# Minibinder designs against a Marinobacter coiled coil protein

The target is a coiled coil domain-containing protein from Marinobacter.

Target sequence: MSLKESLQHKLETQTDHWSKQVESLRAQAEEKMAKAKDEQSEAEVQREFSEKIQAVEAQIDTAKDKLNEVKDSSADQLDSLKQRIDDWLPGKN

Starting binder sequence: SNFDFDIDDMDKQELLQLITELAFASGGRRYREFWRLYDELRDAPPSEWRRIARAARRLRAAA

A model of the two together, with the target as the first chain:
Amino acid sequence: MSLKESLQHKLETQTDHWSKQVESLRAQAEEKMAKAKDEQSEAEVQREFSEKIQAVEAQIDTAKDKLNEVKDSSADQLDSLKQRIDDWLPGKN
Amino acid sequence: SNFDFDIDDMDKQELLQLITELAFASGGRRYREFWRLYDELRDAPPSEWRRIARAARRLRAAA
Repeated sequence: MSLKESLQHKLETQTDHWSKQVESLRAQAEEKMAKAKDEQSEAEVQREFSEKIQAVEAQIDTAKDKLNEVKDSSADQLDSLKQRIDDWLPGKN
Repeated sequence: SNFDFDIDDMDKQELLQLITELAFASGGRRYREFWRLYDELRDAPPSEWRRIARAARRLRAAA
């Protein structure tokens, strides 16, 4: 597997993980909305989960931008790009 | 729930926020459909935003 292919795979794997996290957050919000007792409780669920979902989606957007950067890069750019991607990606969380 | 559907004057972030609010207001079955439209708009070039926003308006109106 080339360095370019390795970086693409790493970014695609992280994007998939975050996409599953967004799906989970959307499902959790749906469940809490169904159990909400009043409009105040519904508004609290909407605000909390909209903020959480938006935060993860921003990371997905960044990953997709970096994926495009990898796809467009030349071989001599890849070592620097690898370092920036590795520094940006979450650690072992 | 007083959404103004004047989509011709809205930028991408306003359109995404509108669809988010529609998803939460939908109360169940249409919830996931609104999120599919959100994701489609988010990935779409500007030439597609009006079409997708109109689809969201139609989905809301089908109630």

All structures and binding outcomes here are computed predictions, and none is an assay result.

## The contacts around target Arg26 and Met33

The first design carries p.Asp39Asn. Asp39, on the binder's third helix, forms a salt bridge with target Arg26 and lies near the like charge of target Glu57. The substitution is expected to reduce affinity sharply, and the variant has no reliable binding pose. Asparagine keeps the size of aspartate but drops its charge, so losing the salt bridge probably costs more than is gained by easing repulsion from Glu57.

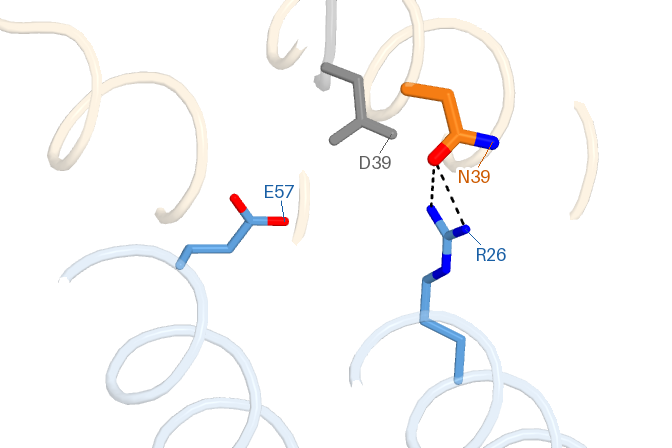
Close-up of p.Asp39Asn with target Arg26 and Glu57, showing the old side chain in gray, the new one in orange and target residues in blue. These views use one predicted model apiece and draw its polar contacts as dashes; only those that persist from model to model count as bonds in the text.

On the binder's second helix, p.Phe24Ser replaces a ring that rests against target Ala29, Met33 and Gln46. The calculation strongly disfavors it and cannot place the binder with confidence. Small, polar serine would likely leave this largely nonpolar patch uncovered.

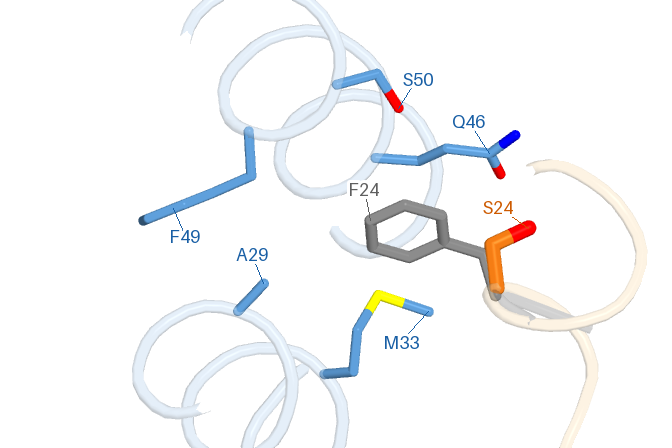
The p.Phe24Ser variant laid onto the earlier pose, with target Ala29, Met33, Gln46, Phe49 and Ser50.

Binder Trp35, on the third helix, lies against target Arg26 and Ile53. With p.Trp35Phe the predicted effect is strongly negative, and no dependable pose emerges. An aromatic face suits both an arginine side chain and a hydrophobic isoleucine, but a single ring may be too small to reach the two together.

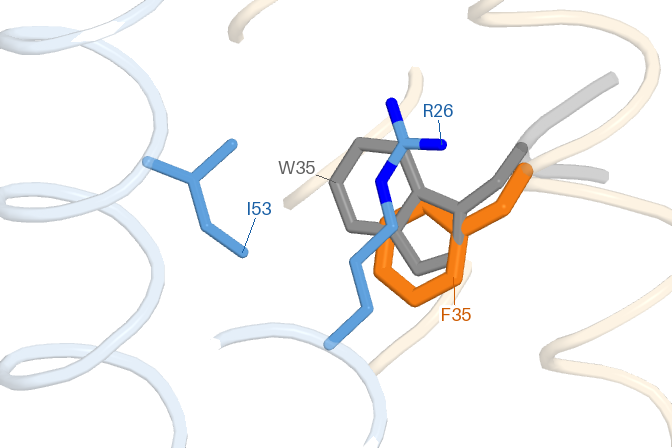
Close-up of p.Trp35Phe with target Arg26 and Ile53.

The design p.Phe24Val + p.Tyr31Ile + p.Arg42Met alters Phe24 along with two third-helix residues. Binder Tyr31 hydrogen-bonds to the backbone of target Arg26 and touches target Glu30, while binder Arg42 lies along target Glu57. This is a far poorer predicted binder, with an uncertain placement. It gives up aromatic surface, a hydroxyl and a positive charge at once, so the loss cannot be assigned to one substitution.

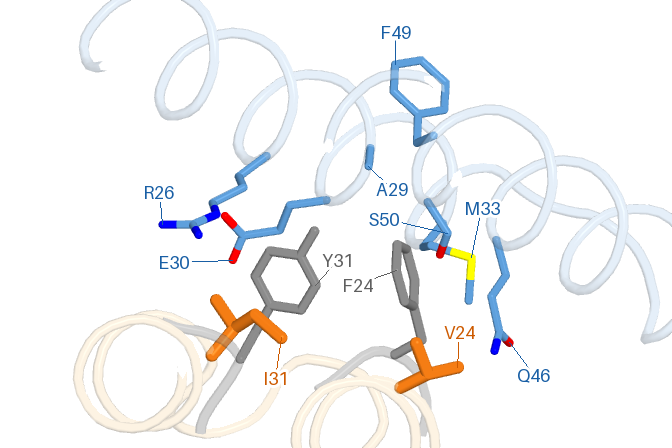
The p.Phe24Val and p.Tyr31Ile substitutions laid onto the earlier pose, with target Arg26, Ala29, Glu30, Met33, Gln46, Phe49 and Ser50.

## The charged surface near target Glu57 and the Phe24 patch

In p.Phe24Tyr + p.Asp39Glu + p.Arg42His, the binder residues replaced are the ring beside target Met33, the partner of target Arg26 and the arginine along target Glu57. The combination is heavily disfavored by the calculation and yields no trustworthy complex. Each change looks conservative, yet an added hydroxyl, a longer acid or a shorter, mostly neutral histidine could each disturb the fit.

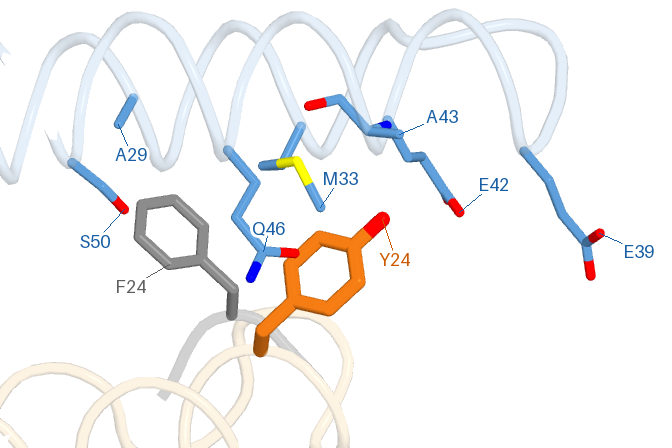
The p.Phe24Tyr substitution laid onto the earlier pose, with target Ala29, Met33, Glu39, Glu42, Ala43, Gln46 and Ser50.

Taken alone, p.Asp39Glu lengthens the binder side chain that pairs with target Arg26 while keeping its charge. Predicted affinity falls steeply, and the pose is again unresolved. Negative charge is evidently not enough: the extra methylene may carry the carboxylate past its best position or toward target Glu57. This substitution could by itself account for the preceding result.

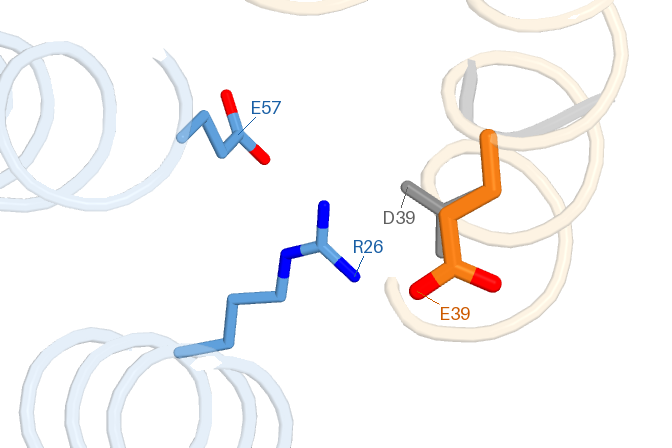
The p.Asp39Glu variant laid onto the earlier pose, with target Arg26 and Glu57.

Next comes p.Glu21Gln + p.Tyr38Phe + p.Arg42Glu. Binder Glu21, on the second helix, only grazes target Gln46, whereas Tyr38 and Arg42 on the third helix both contact target Glu57. The predicted effect is large and negative, with no credible docking. Putting an acid at position 42, near target Glu57 and Asp61, plausibly causes repulsion, though this design does not separate that from the other changes.

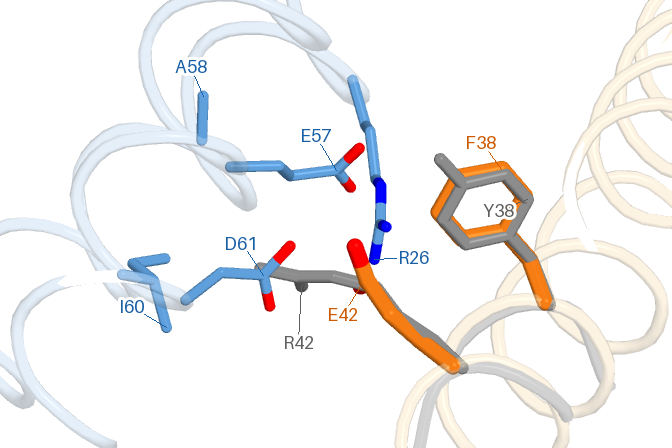
The p.Arg42Glu and p.Tyr38Phe substitutions laid onto the earlier pose, with target Arg26, Glu57, Ala58, Ile60 and Asp61.

The design p.Phe24Met + p.Asp39Asn + p.Asp43Glu changes the ring against target Met33, the salt bridge to target Arg26 and another salt bridge, from Asp43 on the binder's third helix to target Lys64. It is expected to reduce affinity greatly, and its binding mode is undetermined. Since p.Asp39Asn does as much alone, little can be learned about the other two substitutions.

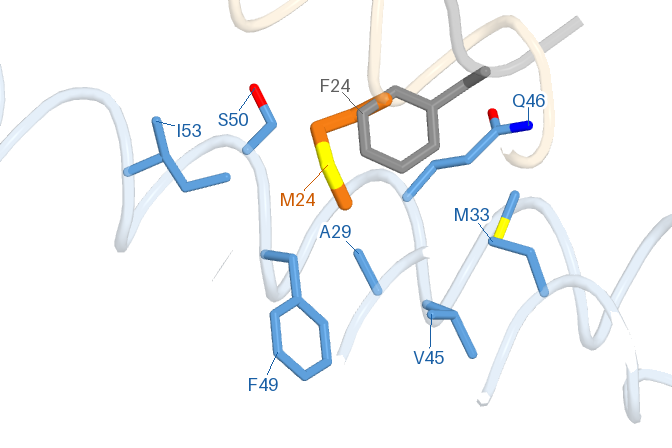
Close-up of p.Phe24Met with target Ala29, Met33, Val45, Gln46, Phe49, Ser50 and Ile53.

## The second helix and the third helix's polar contacts

The substitution p.Gln13Glu falls early in the binder's second helix, where Gln13 makes no lasting contact with the target. It is favored by the calculation and is carried forward in what becomes the best design so far. Glu13 also stays clear of the target, so contacts do not explain the gain. A negative charge near the start of a helix can stabilize it, which is one possible reason.

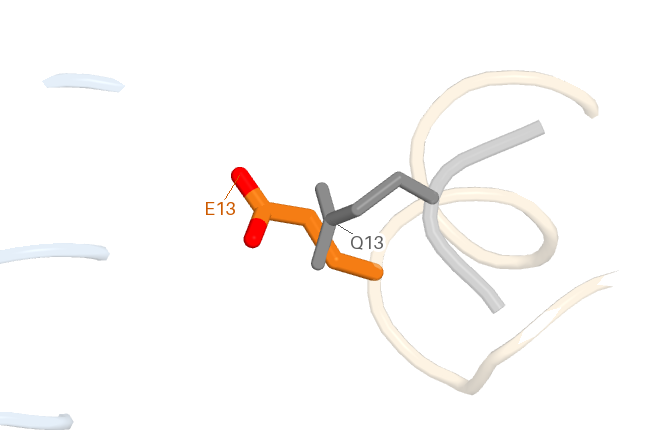
Close-up of p.Gln13Glu, with no target residue close enough to be drawn.

On that background, p.Asp39Trp puts a large aromatic residue in place of the binder acid that pairs with target Arg26. The result is a much poorer predicted binder without a well-defined pose. Tryptophan can stack against arginine, but here it removes the salt bridge and probably crowds a site suited to a short side chain.

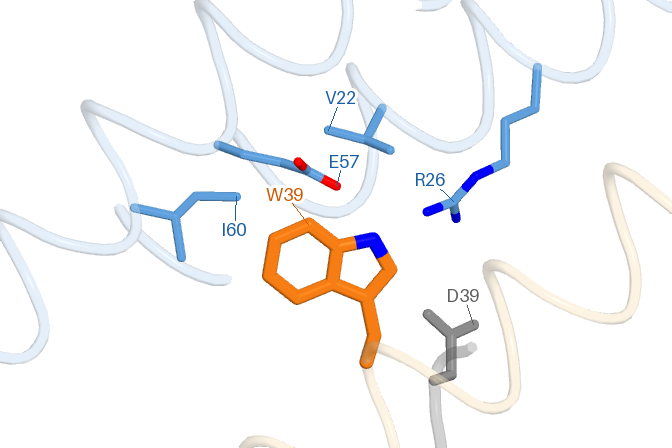
Close-up of p.Asp39Trp with target Val22, Arg26, Glu57 and Ile60.

In p.Gln17Ser + p.Tyr38Arg + p.Asp39Met, the binder's second-helix Gln17, which brushes target Gln54, changes together with the ring against target Glu57 and the acid facing target Arg26. The calculation disfavors this by a wide margin and finds no convincing arrangement. Arg38 might in principle pair with Glu57, but it would also bring positive charge near Arg26 just as the compensating aspartate disappears. The individual effects remain unknown.

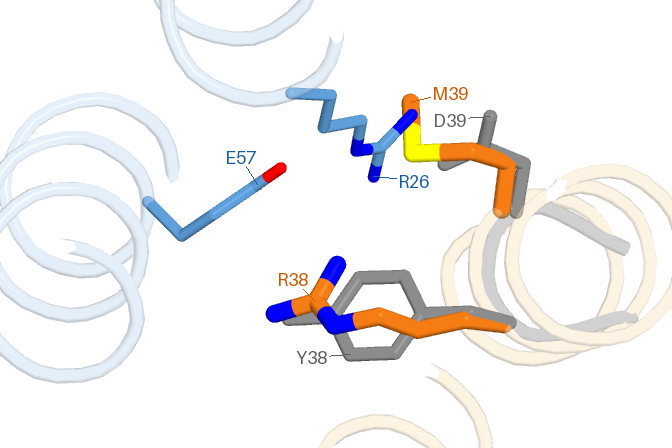
The p.Tyr38Arg and p.Asp39Met substitutions laid onto the earlier pose, with target Arg26 and Glu57.

With p.Phe24Leu, position 24 stays hydrophobic but loses its ring, which in the best design so far touches target Ala29, Met33, Gln46, Phe49 and Ser50. A large drop in affinity is predicted, and the complex cannot be modelled reliably. Hydrophobicity alone seems insufficient, perhaps because leucine lacks the reach and flat face of phenylalanine.

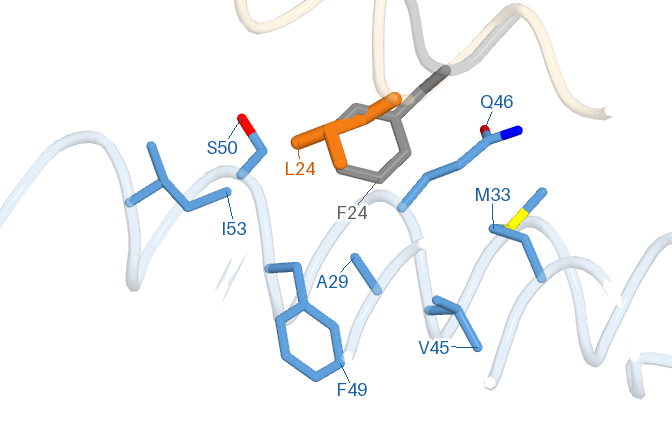
Close-up of p.Phe24Leu with target Ala29, Met33, Val45, Gln46, Phe49, Ser50 and Ile53.

## The loop before the third helix and the aromatic contacts

Binder Arg30 sits in the loop leading into the third helix and has no persistent target partner. Replacing it, in p.Arg30Leu, is expected to enhance affinity, and the best design so far now holds both Glu13 and Leu30. The leucine makes no regular target contact either. Any benefit is presumably indirect, perhaps through the loop's shape or the removal of a positive charge from an arginine-rich stretch.

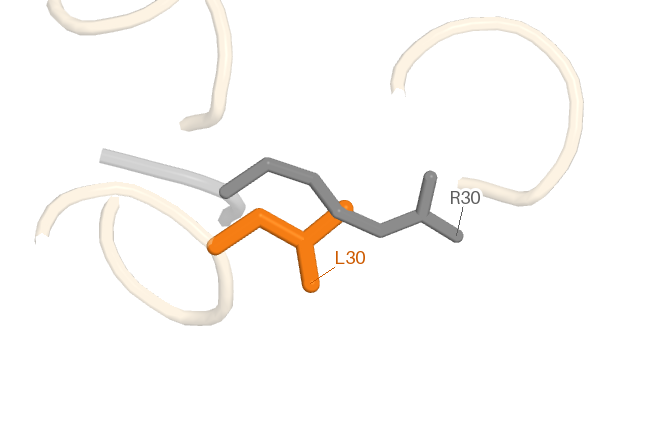
Close-up of p.Arg30Leu, with no target residue near enough to be shown.

The following design is p.Thr20Ile + p.Tyr31Glu + p.Tyr38Phe. Binder Thr20, on the second helix, makes glancing contact with target Ser50. Tyr31 lies against target Arg26 and Glu30 and bonds to the Arg26 backbone, while Tyr38 touches and now hydrogen-bonds to target Glu57. The predicted effect is severely negative, leaving the pose in doubt. Both tyrosine hydrogen bonds are forfeited and Glu31 would sit near the like-charged Glu30, any of which may contribute.

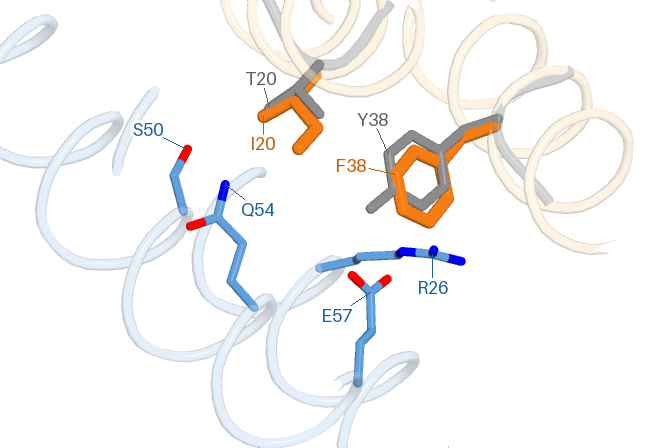
The p.Tyr38Phe and p.Thr20Ile substitutions laid onto the earlier pose, with target Arg26, Ser50, Gln54 and Glu57.

The substitution p.Phe24Ile sets a β-branched side chain where the binder's ring meets target Ala29, Met33 and Gln46. It gives a far poorer predicted binder that settles into no clear position. Like leucine, isoleucine probably cannot cover the surface that the ring does.

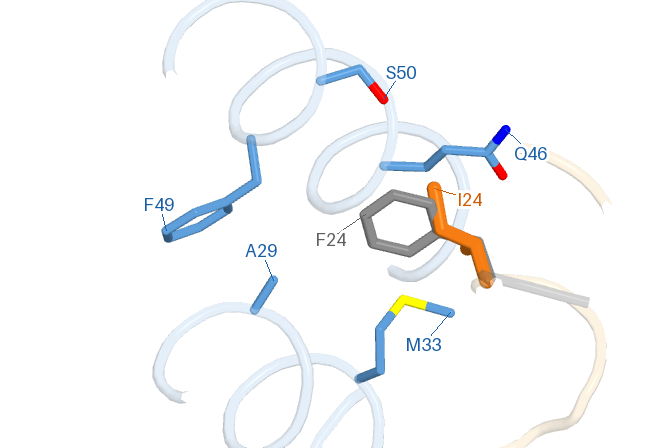
The p.Phe24Ile variant laid onto the earlier pose, with target Ala29, Met33, Gln46, Phe49 and Ser50.

In p.Trp35Tyr, a phenol replaces the binder indole that spans target Arg26 and Ile53. The calculation strongly disfavors the change and offers no secure pose. Together with the phenylalanine result, this suggests that the site needs the breadth of tryptophan's fused rings, and that a hydroxyl does not make up the difference.

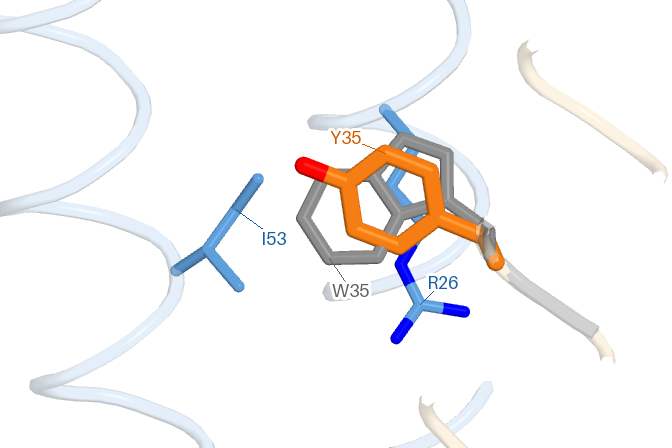
Close-up of p.Trp35Tyr with target Arg26 and Ile53.

## The contacts with target Glu57, Asp61 and Lys64

On its own, p.Tyr38Phe removes just the hydroxyl through which binder Tyr38 hydrogen-bonds to target Glu57. It is expected to reduce affinity, though less drastically than the combinations that contain it. Phe38 still leans on Glu57, but the hydrogen bond is gone. Binder Arg42 trades its salt bridge with target Asp61 and its packing against Glu57 for a salt bridge with Glu57, and comes near the like charge of target Arg26. Binder Phe24 adds a contact with target Ser50. The hydroxyl thus appears both to bind Glu57 and to help keep Arg42 directed toward Asp61.

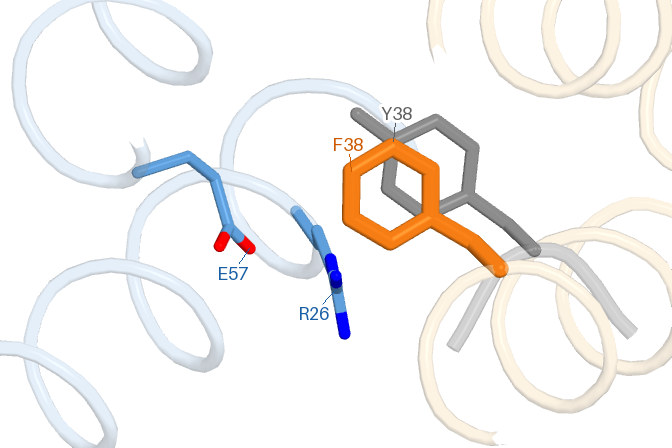
Close-up of p.Tyr38Phe with target Arg26 and Glu57.

The design p.Phe5Arg + p.Asp43Ala + p.Arg50Pro touches three helices. Binder Phe5 in the first and Arg50 in the fourth have no stable target contacts, while Asp43 forms the salt bridge to target Lys64. This is a better predicted binder, and all three substitutions are kept. None of the new residues engages the target consistently. The Lys64 salt bridge disappears, as does a hydrogen bond from binder Gln17 to target Gln54, and binder Arg42 no longer sits near the like charge of Lys64. That relief may help, but the contacts do not clearly explain the gain, and no single substitution can be credited.

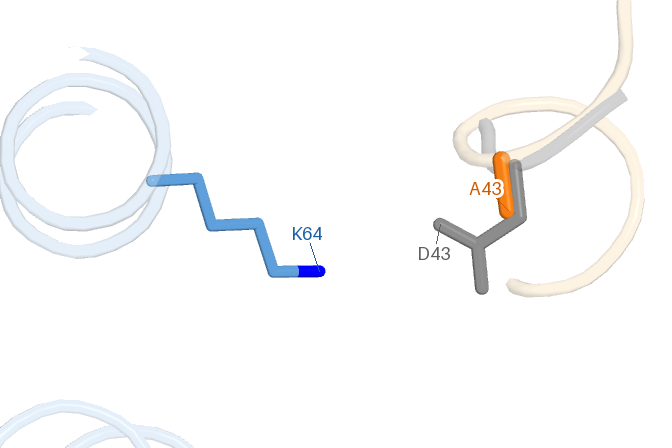
Close-up of p.Asp43Ala with target Lys64.

## The complete interface

The best design overall is p.Phe5Arg + p.Gln13Glu + p.Arg30Leu + p.Asp43Ala + p.Arg50Pro. It is a far better predicted binder than the starting design, and its interface is modelled with confidence.

Final binder sequence: SNFDRDIDDMDKEELLQLITELAFASGGRLYREFWRLYDELRAAPPSEWPRIARAARRLRAAA

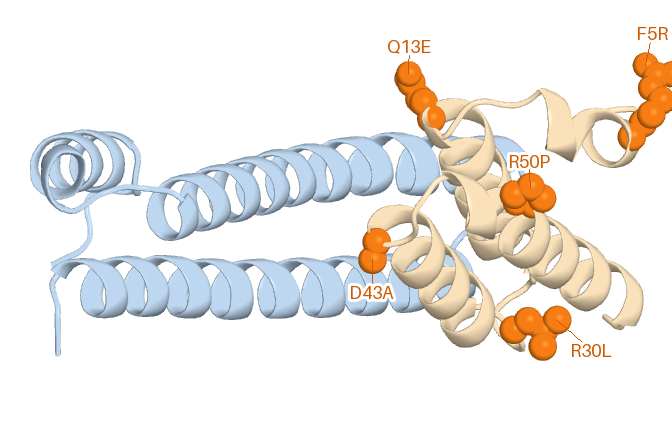
The whole final complex, with the target in pale blue, the binder in pale orange and side chains that differ from the start as orange spheres.

Against this helical target, the predictions favor aromatic residues flanked by precisely placed charges. Binder position 24 is best served by phenylalanine against target Ala29, Met33 and Gln46, and position 35 by tryptophan across target Arg26 and Ile53. Position 39 calls for aspartate, whose charge and short reach both seem to matter for pairing with Arg26. At position 38, tyrosine is preferred for its hydrogen bond to target Glu57.

Binder Tyr31, bonded to the backbone of target Arg26 and touching Glu30, and binder Arg42, lying along target Glu57 and paired with Asp61, complete the interface. The case for keeping them is less direct, since they are changed only in combinations. The salt bridge to target Lys64 appears dispensable, at least alongside the substitutions at positions 5 and 50.

The predictions argue against small or aliphatic residues at 24, single rings at 35, neutral or longer side chains at 39 and loss of the hydroxyl at 38, however conservative such changes look. They favor leaving these central contacts intact and varying the positions around and away from them, where all the computed gains arise.